Mutating a minibinder against a bacterial SiaC family protein

The target was a bacterial SiaC family regulatory phosphoprotein domain-containing protein.

Target sequence: MDNLIIEATRSSPAIQFDADRHYLSICGESYPENAAAFYAPVFAWLKAFLAGLNDPATAVQVNLEIRYLNSSSTKVMLNFLDLLEQAAQDGKQIRVHWFYDPDNEAVLECGQDFSEELQALTFKLVEKG

Starting binder sequence: RLSKMKYFIIFIRAFPKLILGNVPPSDVVKRLKKAFKKRGINIEKLTEEEYRKKLAEHPDIVNDDFSDFGDFSDFNQ

A model of the two together, with the target as the first chain:
Amino acid sequence: MDNLIIEATRSSPAIQFDADRHYLSICGESYPENAAAFYAPVFAWLKAFLAGLNDPATAVQVNLEIRYLNSSSTKVMLNFLDLLEQAAQDGKQIRVHWFYDPDNEAVLECGQDFSEELQALTFKLVEKG
Amino acid sequence: RLSKMKYFIIFIRAFPKLILGNVPPSDVVKRLKKAFKKRGINIEKLTEEEYRKKLAEHPDIVNDDFSDFGDFSDFNQ
Repeated sequence: MDNLIIEATRSSPAIQFDADRHYLSICGESYPENAAAFYAPVFAWLKAFLAGLNDPATAVQVNLEIRYLNSSSTKVMLNFLDLLEQAAQDGKQIRVHWFYDPDNEAVLECGQDFSEELQALTFKLVEKG
Repeated sequence: RLSKMKYFIIFIRAFPKLILGNVPPSDVVKRLKKAFKKRGINIEKLTEEEYRKKLAEHPDIVNDDFSDFGDFSDFNQ
């Protein structure tokens, strides 16, 4: 399947999803005027990628480096993590790294609270150095 | 004690169709605290389980206190 590449803007993150490398990255700030419209292709890609992920030995790395989330983007990100959690419960090997700046308490707190919603999914808080 | 983000997550899980605007989650929580205060409930004194129960008991909050929160836009969900 094709990769999903979306360039960052001031209000929306960069999306870099690589199907062949099993590497998914979201990086930047998220307060798009229309979160549903921005993230619709992200969810469509993810659902197709997970559906095609049949080898239980294949590991997927997901890197989330989001410096700010408005309320609509926070809901979207929780739904994104819920999809990964369901895939992990189904036996797929998925690792999520949530990057945070130590000076950014809101992002750290968000990652901590997101981690509490997850059971099967490997979710690691990573301090940016 | 519940973080602001934890209040927010529990709230959006209780009302998954709620339309959200371009505001921080903390502003949503401030409005939620005020909505409960109007009903005589201080959610800051509740346990997580009591808060979940109060949300389930008060579906009126969505229509009464959050109806004007989001602009019409399918994209703000």

Every structure and every verdict on binding here is a prediction drawn from a modelled interface, not a measurement.

The first variant made the mutation S3N in a binder loop, where serine rested against target E109 and hydrogen-bonded to target D113. Predicted binding was about the same, so the starting design remained the reference, the best design so far and the basis for the next variant. Asparagine added a hydrogen bond to E109, perhaps worth little in competition with water.

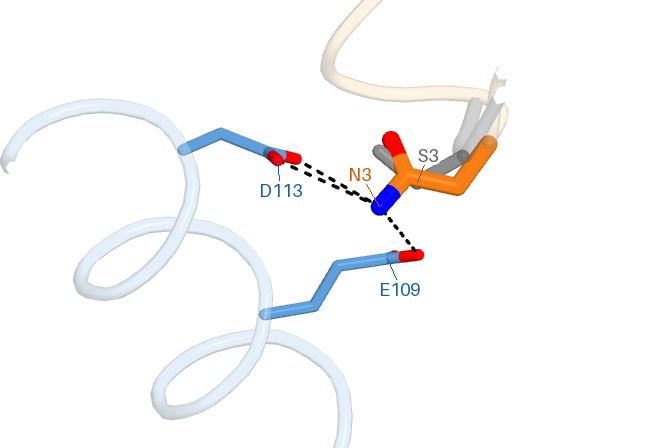
S3N beside target E109 and D113, with the old side chain gray, the new one orange and target residues blue. Dashes in these pictures mark polar contacts in a single prediction; only those that persist from model to model count as bonds in the text.

K4P replaced a lysine at the start of the binder's first helix that had no lasting contact with the target. The variant was predicted to bind better and became the reference. Proline made no lasting contact either, so contacts did not explain the gain. A positive charge is poorly suited to a helix's first turn, and removing it may have steadied this one.

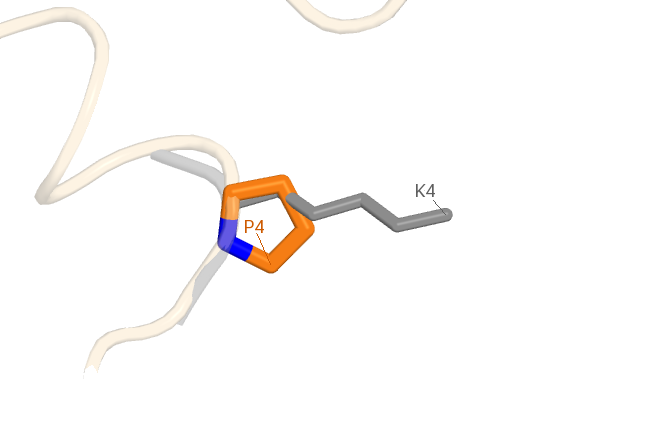
K4P, with no target residue near enough to draw.

V23N changed a binder loop valine whose backbone hydrogen-bonded to target S71. The modelled interaction got far weaker, and the mutation was dropped. The variant could not be placed reliably on the target. Possibly asparagine's short polar side chain competed for nearby backbone bonds and reshaped the loop.

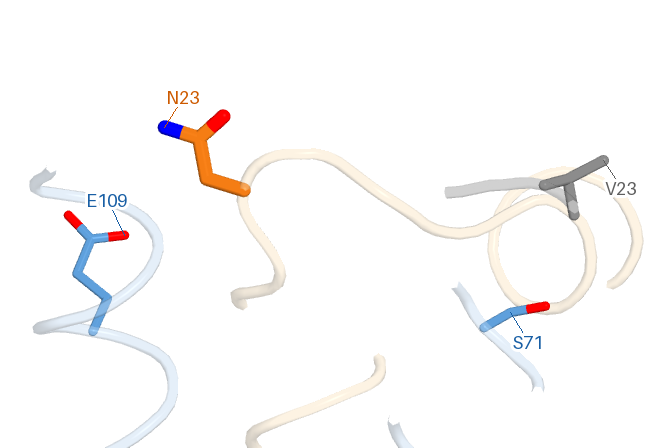
V23N laid onto the reference's pose, with target S71 and E109.

R13K altered an arginine in the binder's first helix that lay against target L78 and formed salt bridges with target D82 and E117. It was computed to be strongly unfavorable and was discarded. Lysine kept only the bridge to E117, suggesting that charge alone could not replace arginine's longer reach and broad guanidinium group.

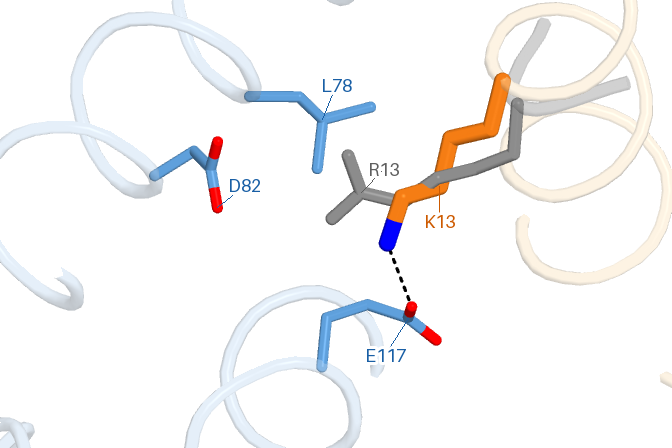
R13K with target L78, D82 and E117.

In the binder loop, F15L replaced a phenylalanine that only grazed target K75. The variant was predicted to bind worse, so phenylalanine stayed. Leucine had no persistent target contact, but so faint a loss explained little. The ring may have helped support the loop.

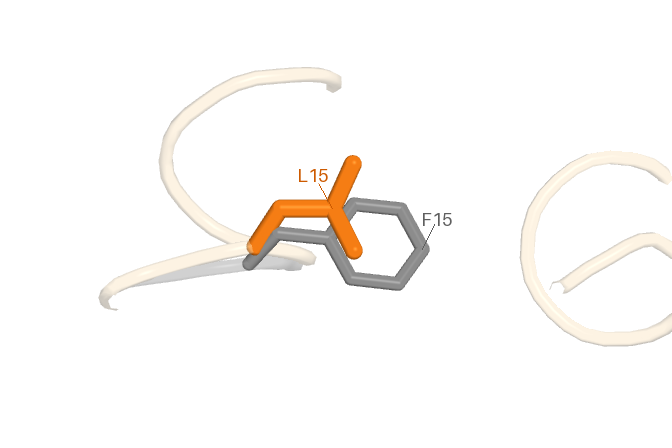
F15L, with no target residue within drawing range.

R13Y put tyrosine in place of the binder arginine that touched target L78 and paired with D82 and E117. It was expected to hurt greatly and was not kept. No trustworthy bound arrangement emerged. A neutral ring cannot form salt bridges, which, like the lysine result, pointed to a need for arginine between these acids.

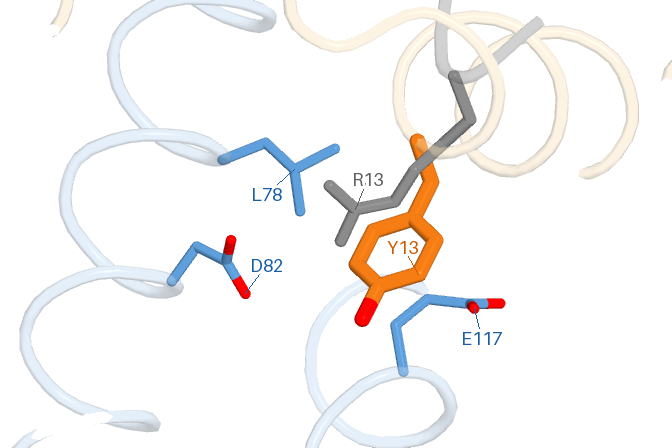
R13Y with target L78, D82 and E117.

The next variant combined R13Y with L20N, replacing that same arginine and a binder loop leucine nestled against target S71, S72 and K75. The modelled interaction got far weaker, and the reference stood. The binder's placement was again uncertain. Since R13Y was already damaging alone, the effect of L20N could not be separated.

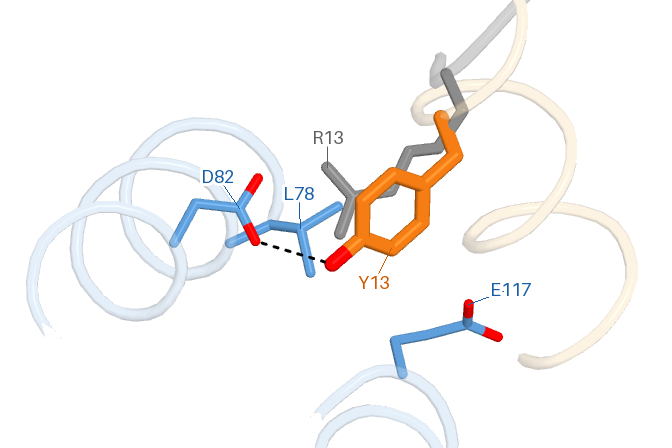
R13Y in the double variant, with target L78, D82 and E117.

K17D and P25I came together. Binder K17, in the loop, brushed target K75, while binder P25, in the second helix, sat against target N70 and S71. The pair was predicted to bind better, and both entered the reference. D17 still only brushed K75, and I25 lay against target S71 and T74. Binder G21 gained a backbone hydrogen bond to target S72, and binder N22 settled against target Y31, bonding to its backbone. Relieved repulsion near K75 or a better seated loop could have been responsible, but neither mutation was tested alone.

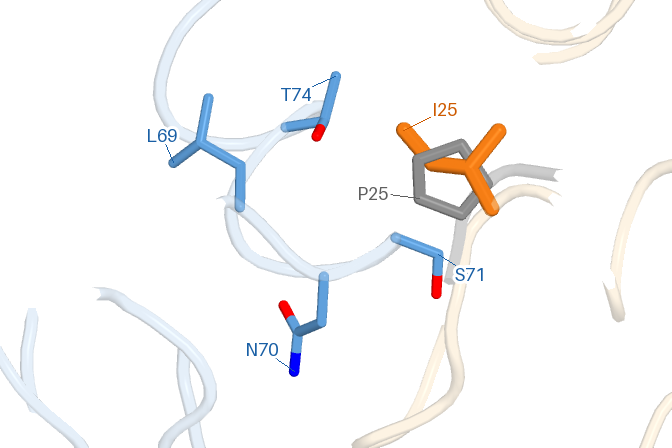
P25I with target L69, N70, S71 and T74.

S26K changed a serine in the binder's second helix that made no regular target contact. Predicted binding was essentially unchanged, and serine was retained. Lysine found no partner either, which probably explained the indifference.

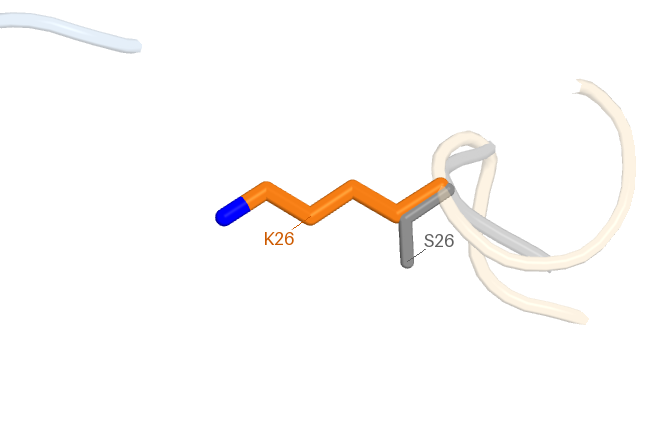
S26K, with no target residue close enough to show.

D17N removed the charge from the binder aspartate that skimmed target K75. It was computed to be neutral, so D17 stayed. Asparagine had no stable target contact, suggesting that a negative charge here was not essential to the earlier gain.

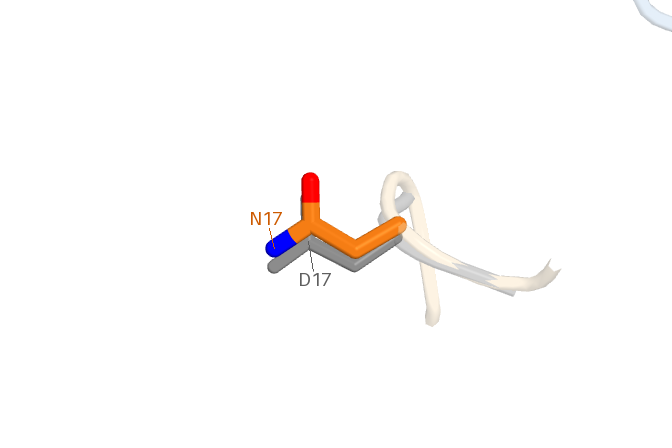
D17N, with no target residue near enough to draw.

N22M replaced a binder loop asparagine that lay against target Y31 and E33 and hydrogen-bonded to E33, N70 and the Y31 backbone. The modelled interaction got weaker, and the mutation was set aside. Methionine still touched E33 and bonded to N70 through its backbone, but lost Y31 and the bond to E33. This polar patch seemed to suit an amide, which can both donate and accept hydrogen bonds.

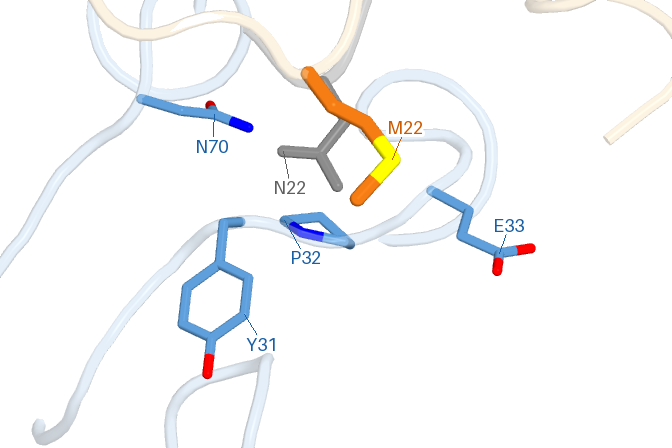
N22M with target Y31, P32, E33 and N70.

I9L reshaped a side chain in the binder's first helix that fitted against target L78, D113, F114 and E117. The variant was predicted to bind about equally well and was not adopted. Leucine touched only D113 and F114, while binder R13 picked up contact with L78, perhaps compensating.

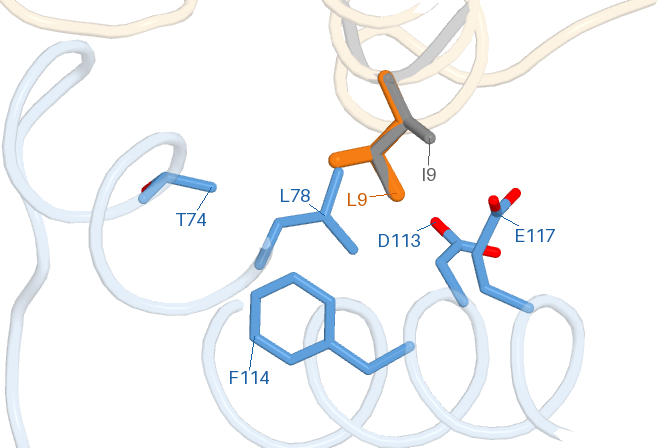
I9L with target T74, L78, D113, F114 and E117.

V23Q changed the binder valine whose backbone bonded to target S71. The modelled interaction held level, and valine stayed. Glutamine preserved those bonds and added its own to S71. Binder G21 gained a bond to the backbone of target S72, while binder N22 lost its hold on target Y31, so gains and losses may have cancelled. Polarity alone therefore could not explain V23N; glutamine's extra length may have kept its amide from disturbing the loop.

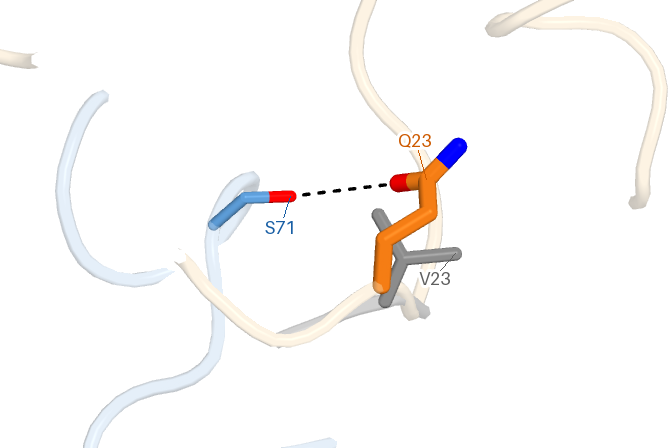
V23Q with target S71.

P4F and S26K were made together, replacing a proline in the binder's first helix and a serine in its second, neither in sustained contact with the target. The variant was predicted to bind about as well as the reference, and neither mutation was kept. The new side chains found no lasting target partners either. Since S26K alone had been neutral, phenylalanine seemed to serve as well as proline, suggesting that K4P had helped mainly by removing lysine.

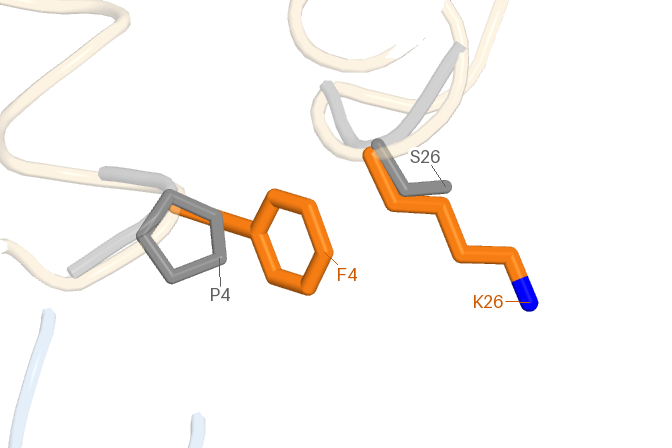
P4F and S26K, with no target residue close enough to draw.

L20I swapped the binder leucine lying against target S71, S72 and K75 for its isomer. The variant was predicted to bind far worse and was rejected. Isoleucine touched the same residues, but binder G21 lost its bond to S72, and binder N22 left target Y31 for the backbone of target P32. Branching next to the backbone probably shifted the loop, passing the cost to its neighbors.

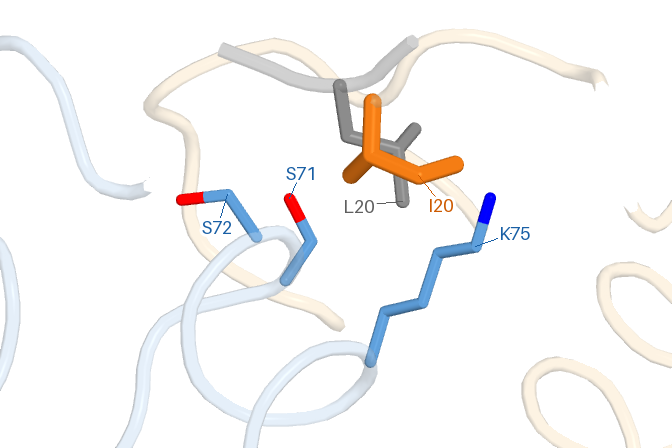
L20I with target S71, S72 and K75.

F8M replaced a ring in the binder's first helix that pressed on target S71 and T74. It was computed to be favorable and joined the reference. Methionine touched only S71, binder I12 reached T74, and binder G21 bonded to the backbone of target S72. Meanwhile, binder I25 lost its target contacts and binder E48 came near the like-charged target E116. The slimmer, flexible side chain may have let helix and loop settle well enough to outweigh those costs.

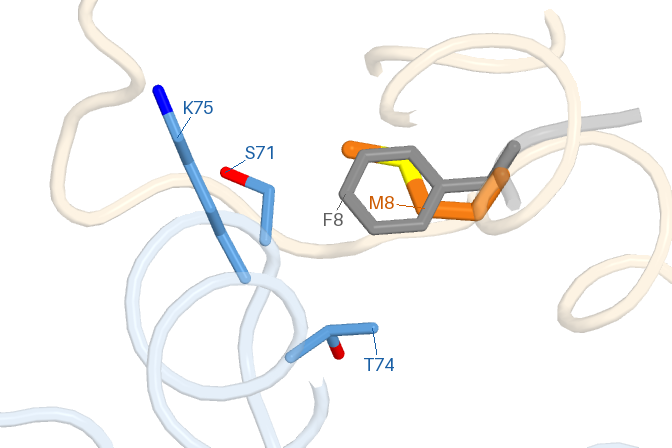
F8M with target S71, T74 and K75.

V28I enlarged a valine in the binder's second helix that scarcely reached target S71. It was expected neither to help nor to hurt, and the reference stood. Isoleucine rested on S71, but binder N22 no longer leaned on target E33, possibly an even trade.

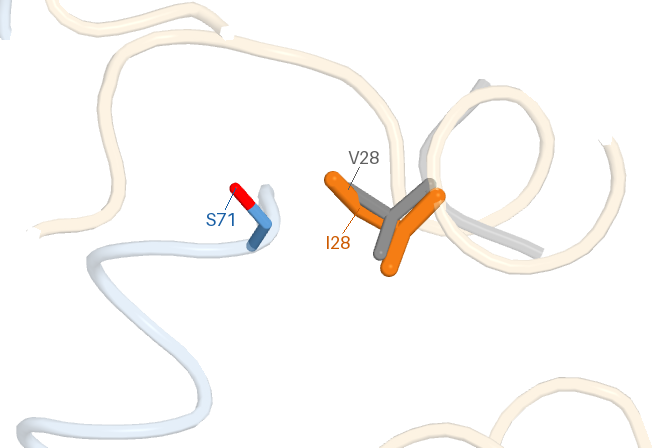
V28I with target S71.

The best design overall carried K4P, F8M, K17D and P25I. It was predicted to bind far better than the start, and its interface was modelled with confidence.

Final binder sequence: RLSPMKYMIIFIRAFPDLILGNVPISDVVKRLKKAFKKRGINIEKLTEEEYRKKLAEHPDIVNDDFSDFGDFSDFNQ

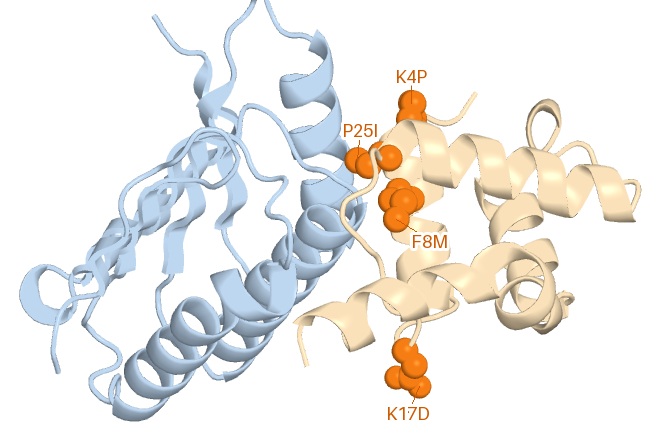
The final complex, with the target pale blue, the binder pale orange and side chains that differ from the start as orange spheres.

The predictions favored an interface carried by the binder's first helix and the following loop. On the helix, nonpolar M5, I9 and I12 covered the target surface around T74, L78, C110 and F114. Leucine was tolerated at binder position 9, and methionine was preferred to phenylalanine at 8. Binder K6 paired with target E116 and E117, and binder R13 with target D82 and E117. Away from the contacts, proline was favored over lysine at binder position 4, where phenylalanine seemed to do as well as proline.

In the loop, the predictions favored a shape that let the backbone of binder P16, L18, G21 and V23 bond to target K75, S71 and S72. That went with phenylalanine at 15, leucine at 20, asparagine at 22, and valine or glutamine at 23. K17D and P25I were supported only as a pair, while the mutations tried at 3, 26 and 28 offered nothing. The choices to avoid, for predicted binding, were leucine at 15, methionine at 22 and, above all, lysine or tyrosine at 13, isoleucine at 20 and asparagine at 23.